Side-Chain Edits to a Minibinder Against an ABM Domain-Containing Protein

The surface that the binder covered was mostly helical. One stretch offered valines, alanines and a phenylalanine interspersed with acidic side chains, and a neighboring stretch presented a glycine beside a tryptophan. This surface belonged to the target, an ABM domain-containing protein from an Actinomycetota bacterium, and the binder was a helical miniprotein of 63 residues. Every structure and every statement about binding here came from computational prediction, not from measurement.

Target sequence: MSTIIISAMFSWKDGADSSSVGAAHKALADFAGGIPGVRVCRYGLNEEERTSTVYAVYDSPAALQDTFDALVTRGGDIVAEESALTELVPGQTYVQGSKQALDAIGKVIDGWGLRRFHTDTQGNSHLAL

Starting binder sequence: SEGVRMAKRFGLSGFVMTYVEWYKEENGIKDLTKEQFKAVMKQARELYRIFMAEAEKEEAAQQ

Folding the sequences together gives this model.
């Protein structure tokens, strides 16, 4: 019960348009979706604010580490394109999971400057129909 | 060394991206081209391996 959620906020560099930013985020989401243990990876655009989000759910700390390692080893084109168009907004990118799961990815959190939010219970509440 | 400490602290992906930012600052480059970015990332991965190998030797010597 090691599910980890990442929510990342990006601001767009001068000259970047929503079509190109969307394509870059889609390429990242497609790449991540091909990695075992990545349950969800989606993005959203806000053209008026010139910001975007990427939201991902990992089944385990290992799945998250595998994804981040893969991005910098065999995902260089994807990272390069996203970096050419956007930058992470400091203090508005966070991870959520159990304390144990977040401790297991401490190096990733520290290396990327992510904010930690832990809970005693993993998963969603049951929702009404 | 500083490189070893950073590699141990940040892991592979964190070290690579930190190195890219350092490279931009050191060379006065605001934005890397995609080819430059990929080349710098490759250099960063190689340095990471070297620093981690040194870290392993240091730990073994202290047993």
């Amino acid at each position: 019960m090691s599910t980890i959620i990442i929510s990342a906020m990006f601001s767009w560099k001068d000259g970047a348009d929503s079509s190109s930013v969307g394509a870059a985020h889609k390429a990242l989401a497609d790449f991540a979706g091909g990695i075992p243990g990545v349950r969800v990876c989606r993005y959203g655009l806000n053209e008026e604010e010139r910001t975007s989000t990427v939201y991902a759910v990992y089944d385990s700390p290992a799945a998250l580490q595998d994804t981040f390692d893969a991005l910098v080893t065999r995902g260089g084109d994807i990272v390069a394109e996203e970096s050419a168009l956007t930058e992470l907004v400091p203090g508005q990118t966070y991870v959520q999971g159990s304390k144990q799961a977040l401790d297991a990815i401490g190096k990733v959190i520290d290396g990327w400057g992510l904010r930690r939010f832990h809970t005693d219970t993993q998963g969603n509440s049951h929702l009404a129909l | 060394s500083e490189g070893v400490r950073m590699a141990k602290r940040f892991g592979l992906s964190g070290f690579v991206m930190t190195y890219v930012e350092w490279y931009k600052e050191e060379n006065g480059i605001k934005d890397l081209t995609k080819e430059q970015f990929k080349a710098v990332m490759k250099q960063a991965r190689e340095l990471y391996r070297i620093f981690m190998a040194e870290a392993e030797k240091e730990e073994a010597a202290q047993q």

In the starting model, Phe10 in the binder's first helix lay against target Asp110 and Gly111. Leu12, Ser13, Val16 and Met17 in the second helix gathered around target Val72, with Ser13 and Met17 also reaching Trp112. The third helix followed the target from Val72 to Ser83, and binder Asp31, Lys34 and Lys38 formed salt bridges with target Lys13, Glu81 and Asp77, respectively. Each variant was made from and compared with the best design so far, called the reference, which was initially the starting binder.

The M41T variant was predicted to bind the target far less tightly than the reference. Met41, in the binder's third helix, had rested on target Val72, Gly76 and Val79. Threonine held no steady contact, and binder Lys38 also lost touch with target Gly76. The short, polar side chain probably could not reach the nonpolar patch that methionine covered. Met41 was retained.

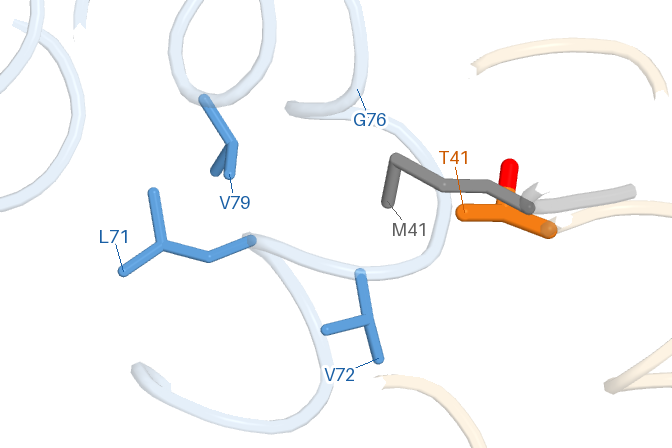
The M41T edit, with the old side chain in gray, the new one in orange, and target Leu71, Val72, Gly76 and Val79 in blue. Throughout, dashed lines are the polar contacts of just the one model drawn; a bond that most other predictions lack is treated as absent in the text.

Variant V16T was computed to be a looser binder than the reference. Both side chains at this second-helix position touched target Val72, although neighboring binder Met17 lost its own contact with that residue. Threonine has nearly the shape of valine but replaces a methyl group with a hydroxyl, which was presumably a poorer partner for a hydrocarbon surface. The edit was dropped.

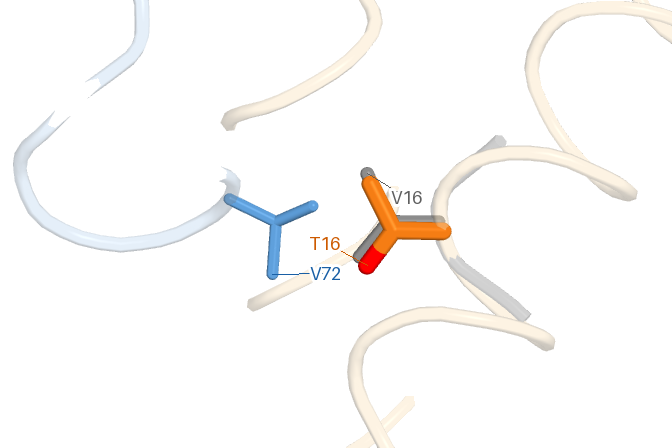
The V16T edit beside target Val72.

With T18Q installed, the binder was predicted to be superior to the reference. Thr18, in the second helix, had only grazed target Gly111, whereas glutamine formed a hydrogen bond to that residue's backbone. Glycine leaves its backbone accessible, and the longer side chain apparently brought an amide within reach. The gain came even though binder Met17 and Lys38 lost their contacts with target Val72 and Gly76, respectively. The T18Q variant became the reference.

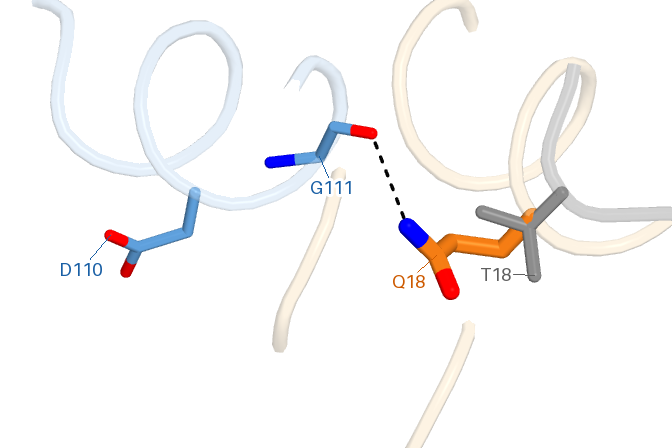
The T18Q edit with target Asp110 and Gly111.

The S13D variant, set against the new reference, was modelled as a far weaker binder. Ser13, in the second helix, had nestled against target Phe68, Val72 and Trp112 and hydrogen bonded to the tryptophan. Aspartate kept a hydrogen bond to Trp112 and added one to target Gln65, but it no longer packed against the tryptophan and sat close to the like charge of target Asp69. Repulsion and the cost of fitting a larger, charged group into a mostly nonpolar site probably outweighed the extra bond. Serine stayed.

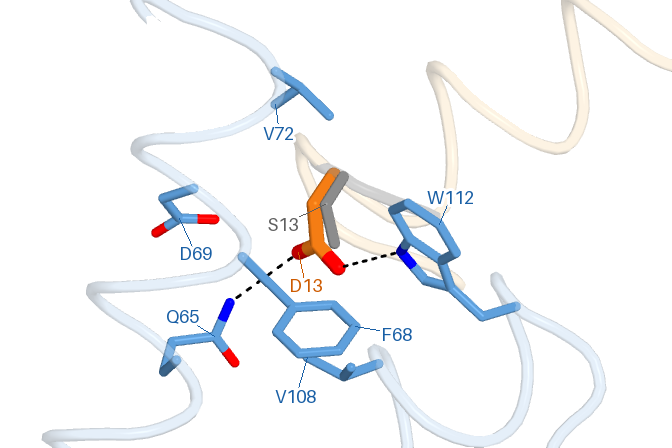
The S13D edit among target Gln65, Phe68, Asp69, Val72 and Trp112.

For the Q18M variant, binding was expected to be much weaker than that of the reference. Methionine lay against target Gly111 but gave up the hydrogen bond to its backbone. Because the two side chains are similar in length, the comparison suggested that glutamine's value lay in its polar amide more than in reach alone. Gln18 was kept.

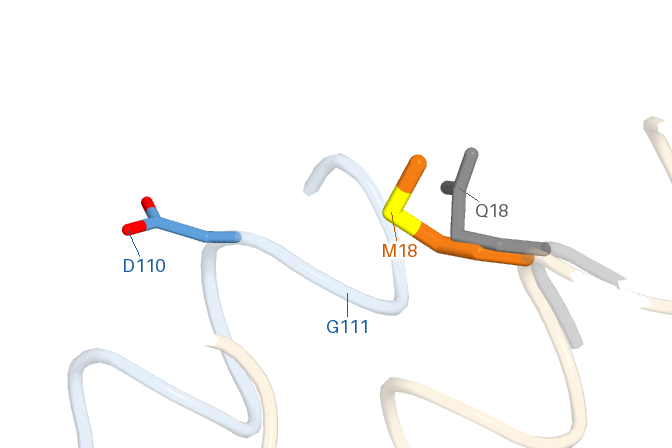
The Q18M edit near target Asp110 and Gly111.

The F10G variant was predicted to hold the target far less tightly than the reference. Removing the ring from the first helix ended its packing against target Asp110 and Gly111, leaving only glancing contacts with Lys107 and Val108. Binder Gln18 also lost its hydrogen bond, and new packing between binder Lys34 and target Glu81 did not compensate. The ring probably supplied a broad face for this shallow surface, and glycine may also have loosened the helix. The edit was discarded.

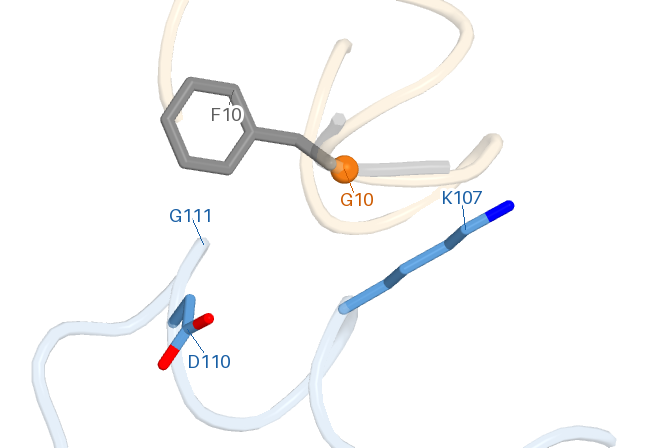
The F10G edit with target Lys107, Asp110 and Gly111.

Variant F10Y was computed to bind on par with the reference. Tyrosine covered target Asp110 and Gly111 just as phenylalanine had. The shared aromatic ring appeared to do the work, with no evident benefit from the added hydroxyl, and the reference kept Phe10.

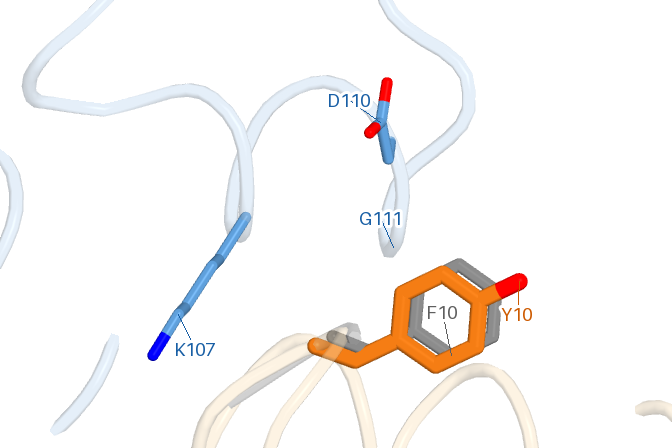
The F10Y edit beside target Lys107, Asp110 and Gly111.

With K8Q installed, the binder was predicted to be roughly equivalent to the reference. Lys8, in the first helix, had hydrogen bonded to target Lys107 through its own backbone, and glutamine did the same. A main-chain bond need not depend on the side chain, which probably explained the tolerance. The reference was unchanged.

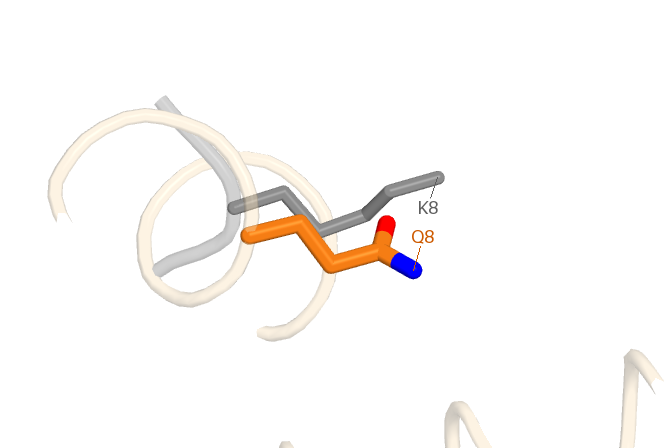
The K8Q edit, with no target residue close enough to be drawn.

The S13I variant, compared with the reference, was a far weaker binder in the prediction. It could not be placed on the target with confidence, so no contacts were available to explain the result. A bulky, branched side chain without a hydroxyl may simply have been unable to take serine's place against target Phe68, Val72 and Trp112. The edit was rejected.

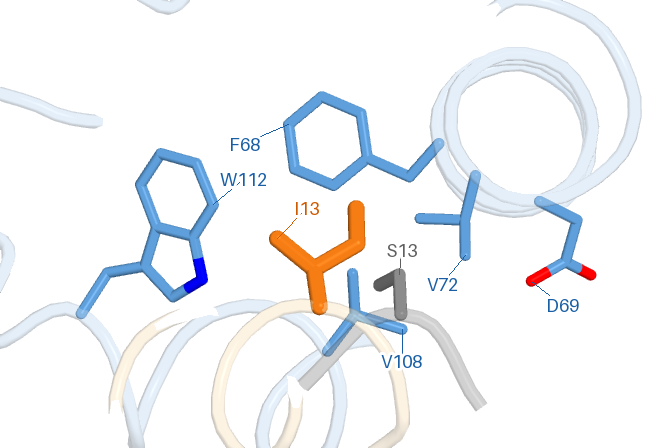
The S13I edit with target Phe68, Asp69, Val72, Val108 and Trp112.

For the G11E variant, the expected binding was much weaker than that of the reference. Gly11, in the loop between the binder's first two helices, had only brushed target Lys107. Glutamate packed against both Lys107 and Val108, and binder Lys34 gained packing with target Glu81, while binder Leu12 lost contact with target Asp69. These changes did not readily account for so large a decline. The loop may have needed a backbone conformation that glycine adopts easily, and Gly11 remained.

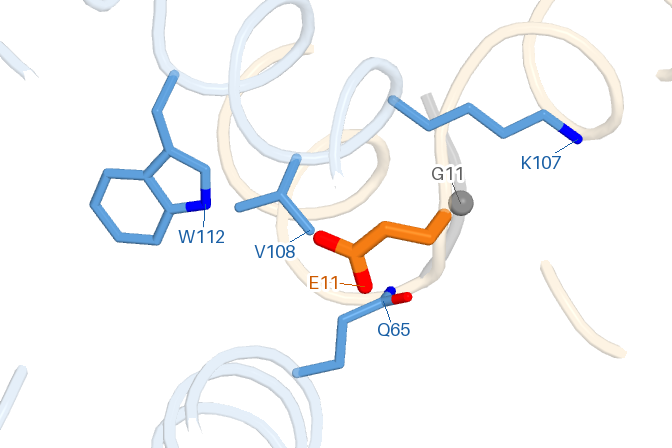
The G11E edit among target Gln65, Lys107, Val108 and Trp112.

The L12Y variant was predicted to bind about as tightly as the reference. At this second-helix position, tyrosine preserved leucine's contacts with target Asp69 and Val72 and added a hydrogen bond to Thr73. Binder Gln18 gained packing against target Gly111, but binder Arg45 lost its packing against Thr73. The gains and the loss may have offset one another, and the edit was not carried forward.

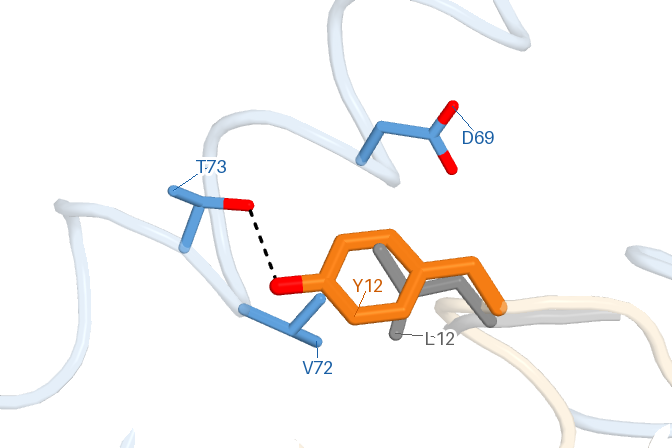
The L12Y edit beside target Asp69, Val72 and Thr73.

Variant F10D was computed to be a much looser binder than the reference. Aspartate lost the ring's contacts with target Asp110 and Gly111 and merely skimmed Lys107 and Val108. Binder Met17 gained contacts with target Val72 and Val79, without rescuing the variant. As with glycine, the missing ring was the likely cause, and a negative charge was probably also unsuited to the neighborhood of Asp110. Phe10 stayed.

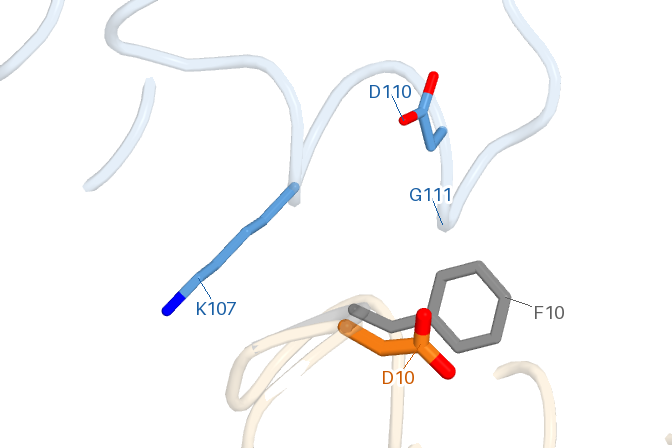
The F10D edit near target Lys107, Asp110 and Gly111.

With F10L installed, the binder was predicted to be far inferior to the reference. Where phenylalanine had lain against target Asp110 and Gly111, leucine made only marginal contact with them and with Lys107, and binder Gln18 lost its hydrogen bond to Gly111. Taken with the glycine, tyrosine and aspartate variants, this implied that hydrophobicity alone was insufficient and that the site favored a flat aromatic ring. Leucine was not adopted.

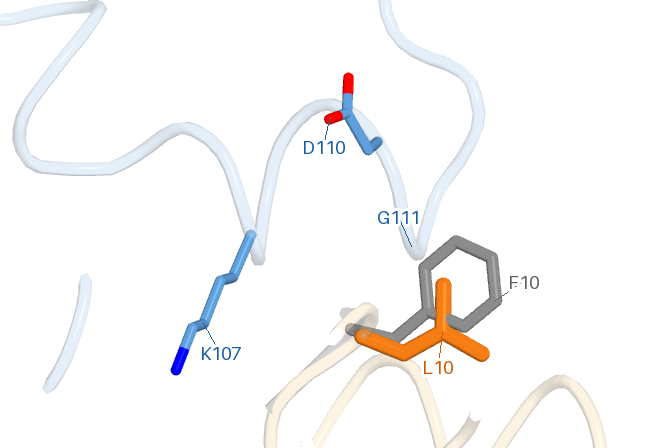
The F10L edit with target Lys107, Asp110 and Gly111.

The S13Q variant, set against the reference, was modelled as a much weaker binder. Like serine, glutamine touched target Phe68, Val72 and Trp112 and hydrogen bonded to Trp112, so its own contacts did not explain the decline. Elsewhere, binder Leu12 lost target Asp69, and binder Lys34 gained packing with target Glu81. Charged, nonpolar and neutral polar replacements had now all fared badly, suggesting that serine's small size mattered. It was again retained.

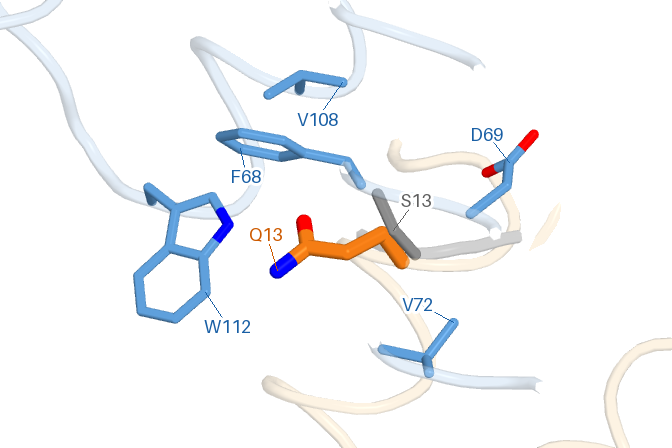
The S13Q edit among target Phe68, Asp69, Val72, Val108 and Trp112.

For the F37M variant, binding was expected to be stronger than that of the reference. Phe37, in the third helix, had touched target Val79, Ala80 and Ser83, whereas methionine touched only Ala80. The contacts therefore offered no direct explanation. One possibility was that a slender, flexible side chain let the helices settle together more comfortably than a rigid ring did. This variant, which also carried T18Q, became the reference.

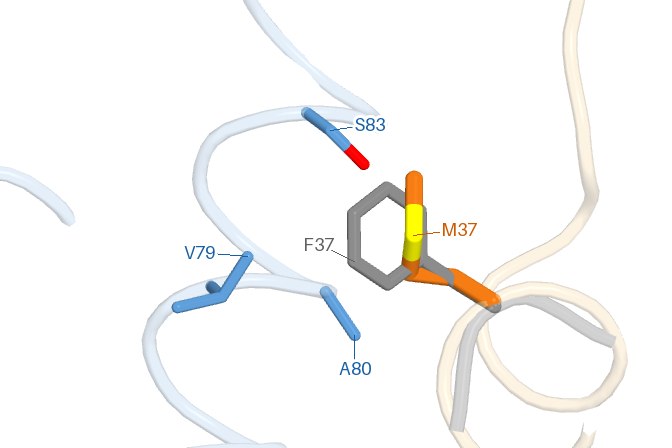
The F37M edit beside target Val79, Ala80 and Ser83.

The K8R variant was predicted to bind about as tightly as this reference. Arginine preserved the hydrogen bond from the binder's backbone to target Lys107, as glutamine had. Neither removing the charge nor reshaping it had made a clear difference, consistent with a side chain that contributed little to the interface. Lys8 was kept.

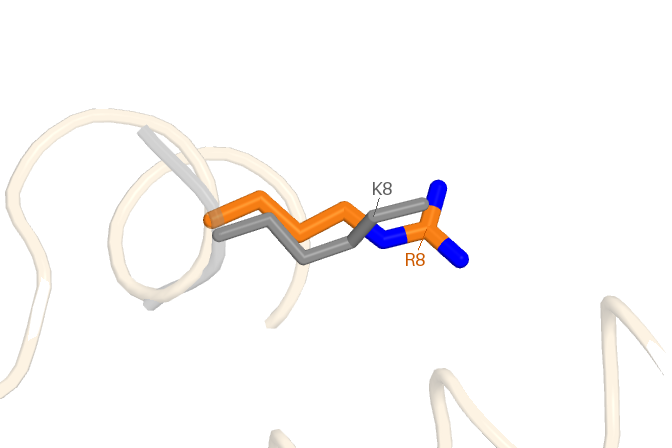
The K8R edit, with no target residue near enough to be shown.

The best design overall was T18Q+F37M, which had a confidently modelled interface and was predicted to bind far better than the starting binder.

Final binder sequence: SEGVRMAKRFGLSGFVMQYVEWYKEENGIKDLTKEQMKAVMKQARELYRIFMAEAEKEEAAQQ

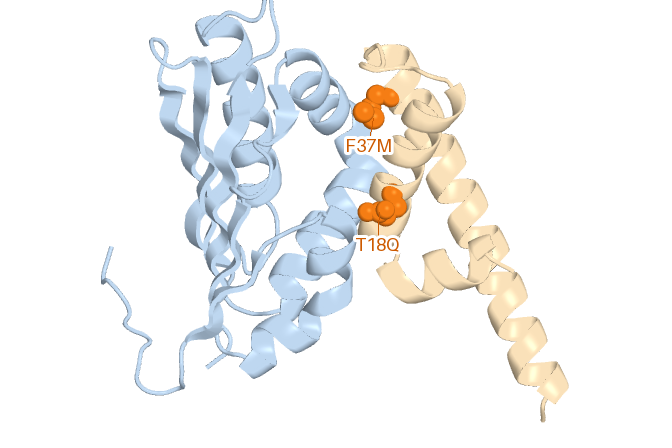
The whole final complex, with the target in pale blue, the binder in pale orange, and the side chains changed by T18Q+F37M as orange spheres.

Against this target, the predictions favored an aromatic ring at binder position 10 over target Asp110 and Gly111, and a glutamine at 18 to hydrogen bond to the Gly111 backbone. They favored a small serine at binder position 13 against target Phe68, Val72 and Trp112, with glycine in the loop at 11. Along the target's nonpolar stretch from Val72 to Ala80, they preferred valine at binder position 16 and flexible methionines at 37 and 41. The salt bridges from binder Asp31, Lys34 and Lys38 persisted but were not tested, while positions 8 and 12 tolerated the edits tried. The changes to avoid, according to the predictions, were losing the ring at 10, putting glutamate at 11, enlarging residue 13, removing the amide at 18, and placing threonine at 16 or 41.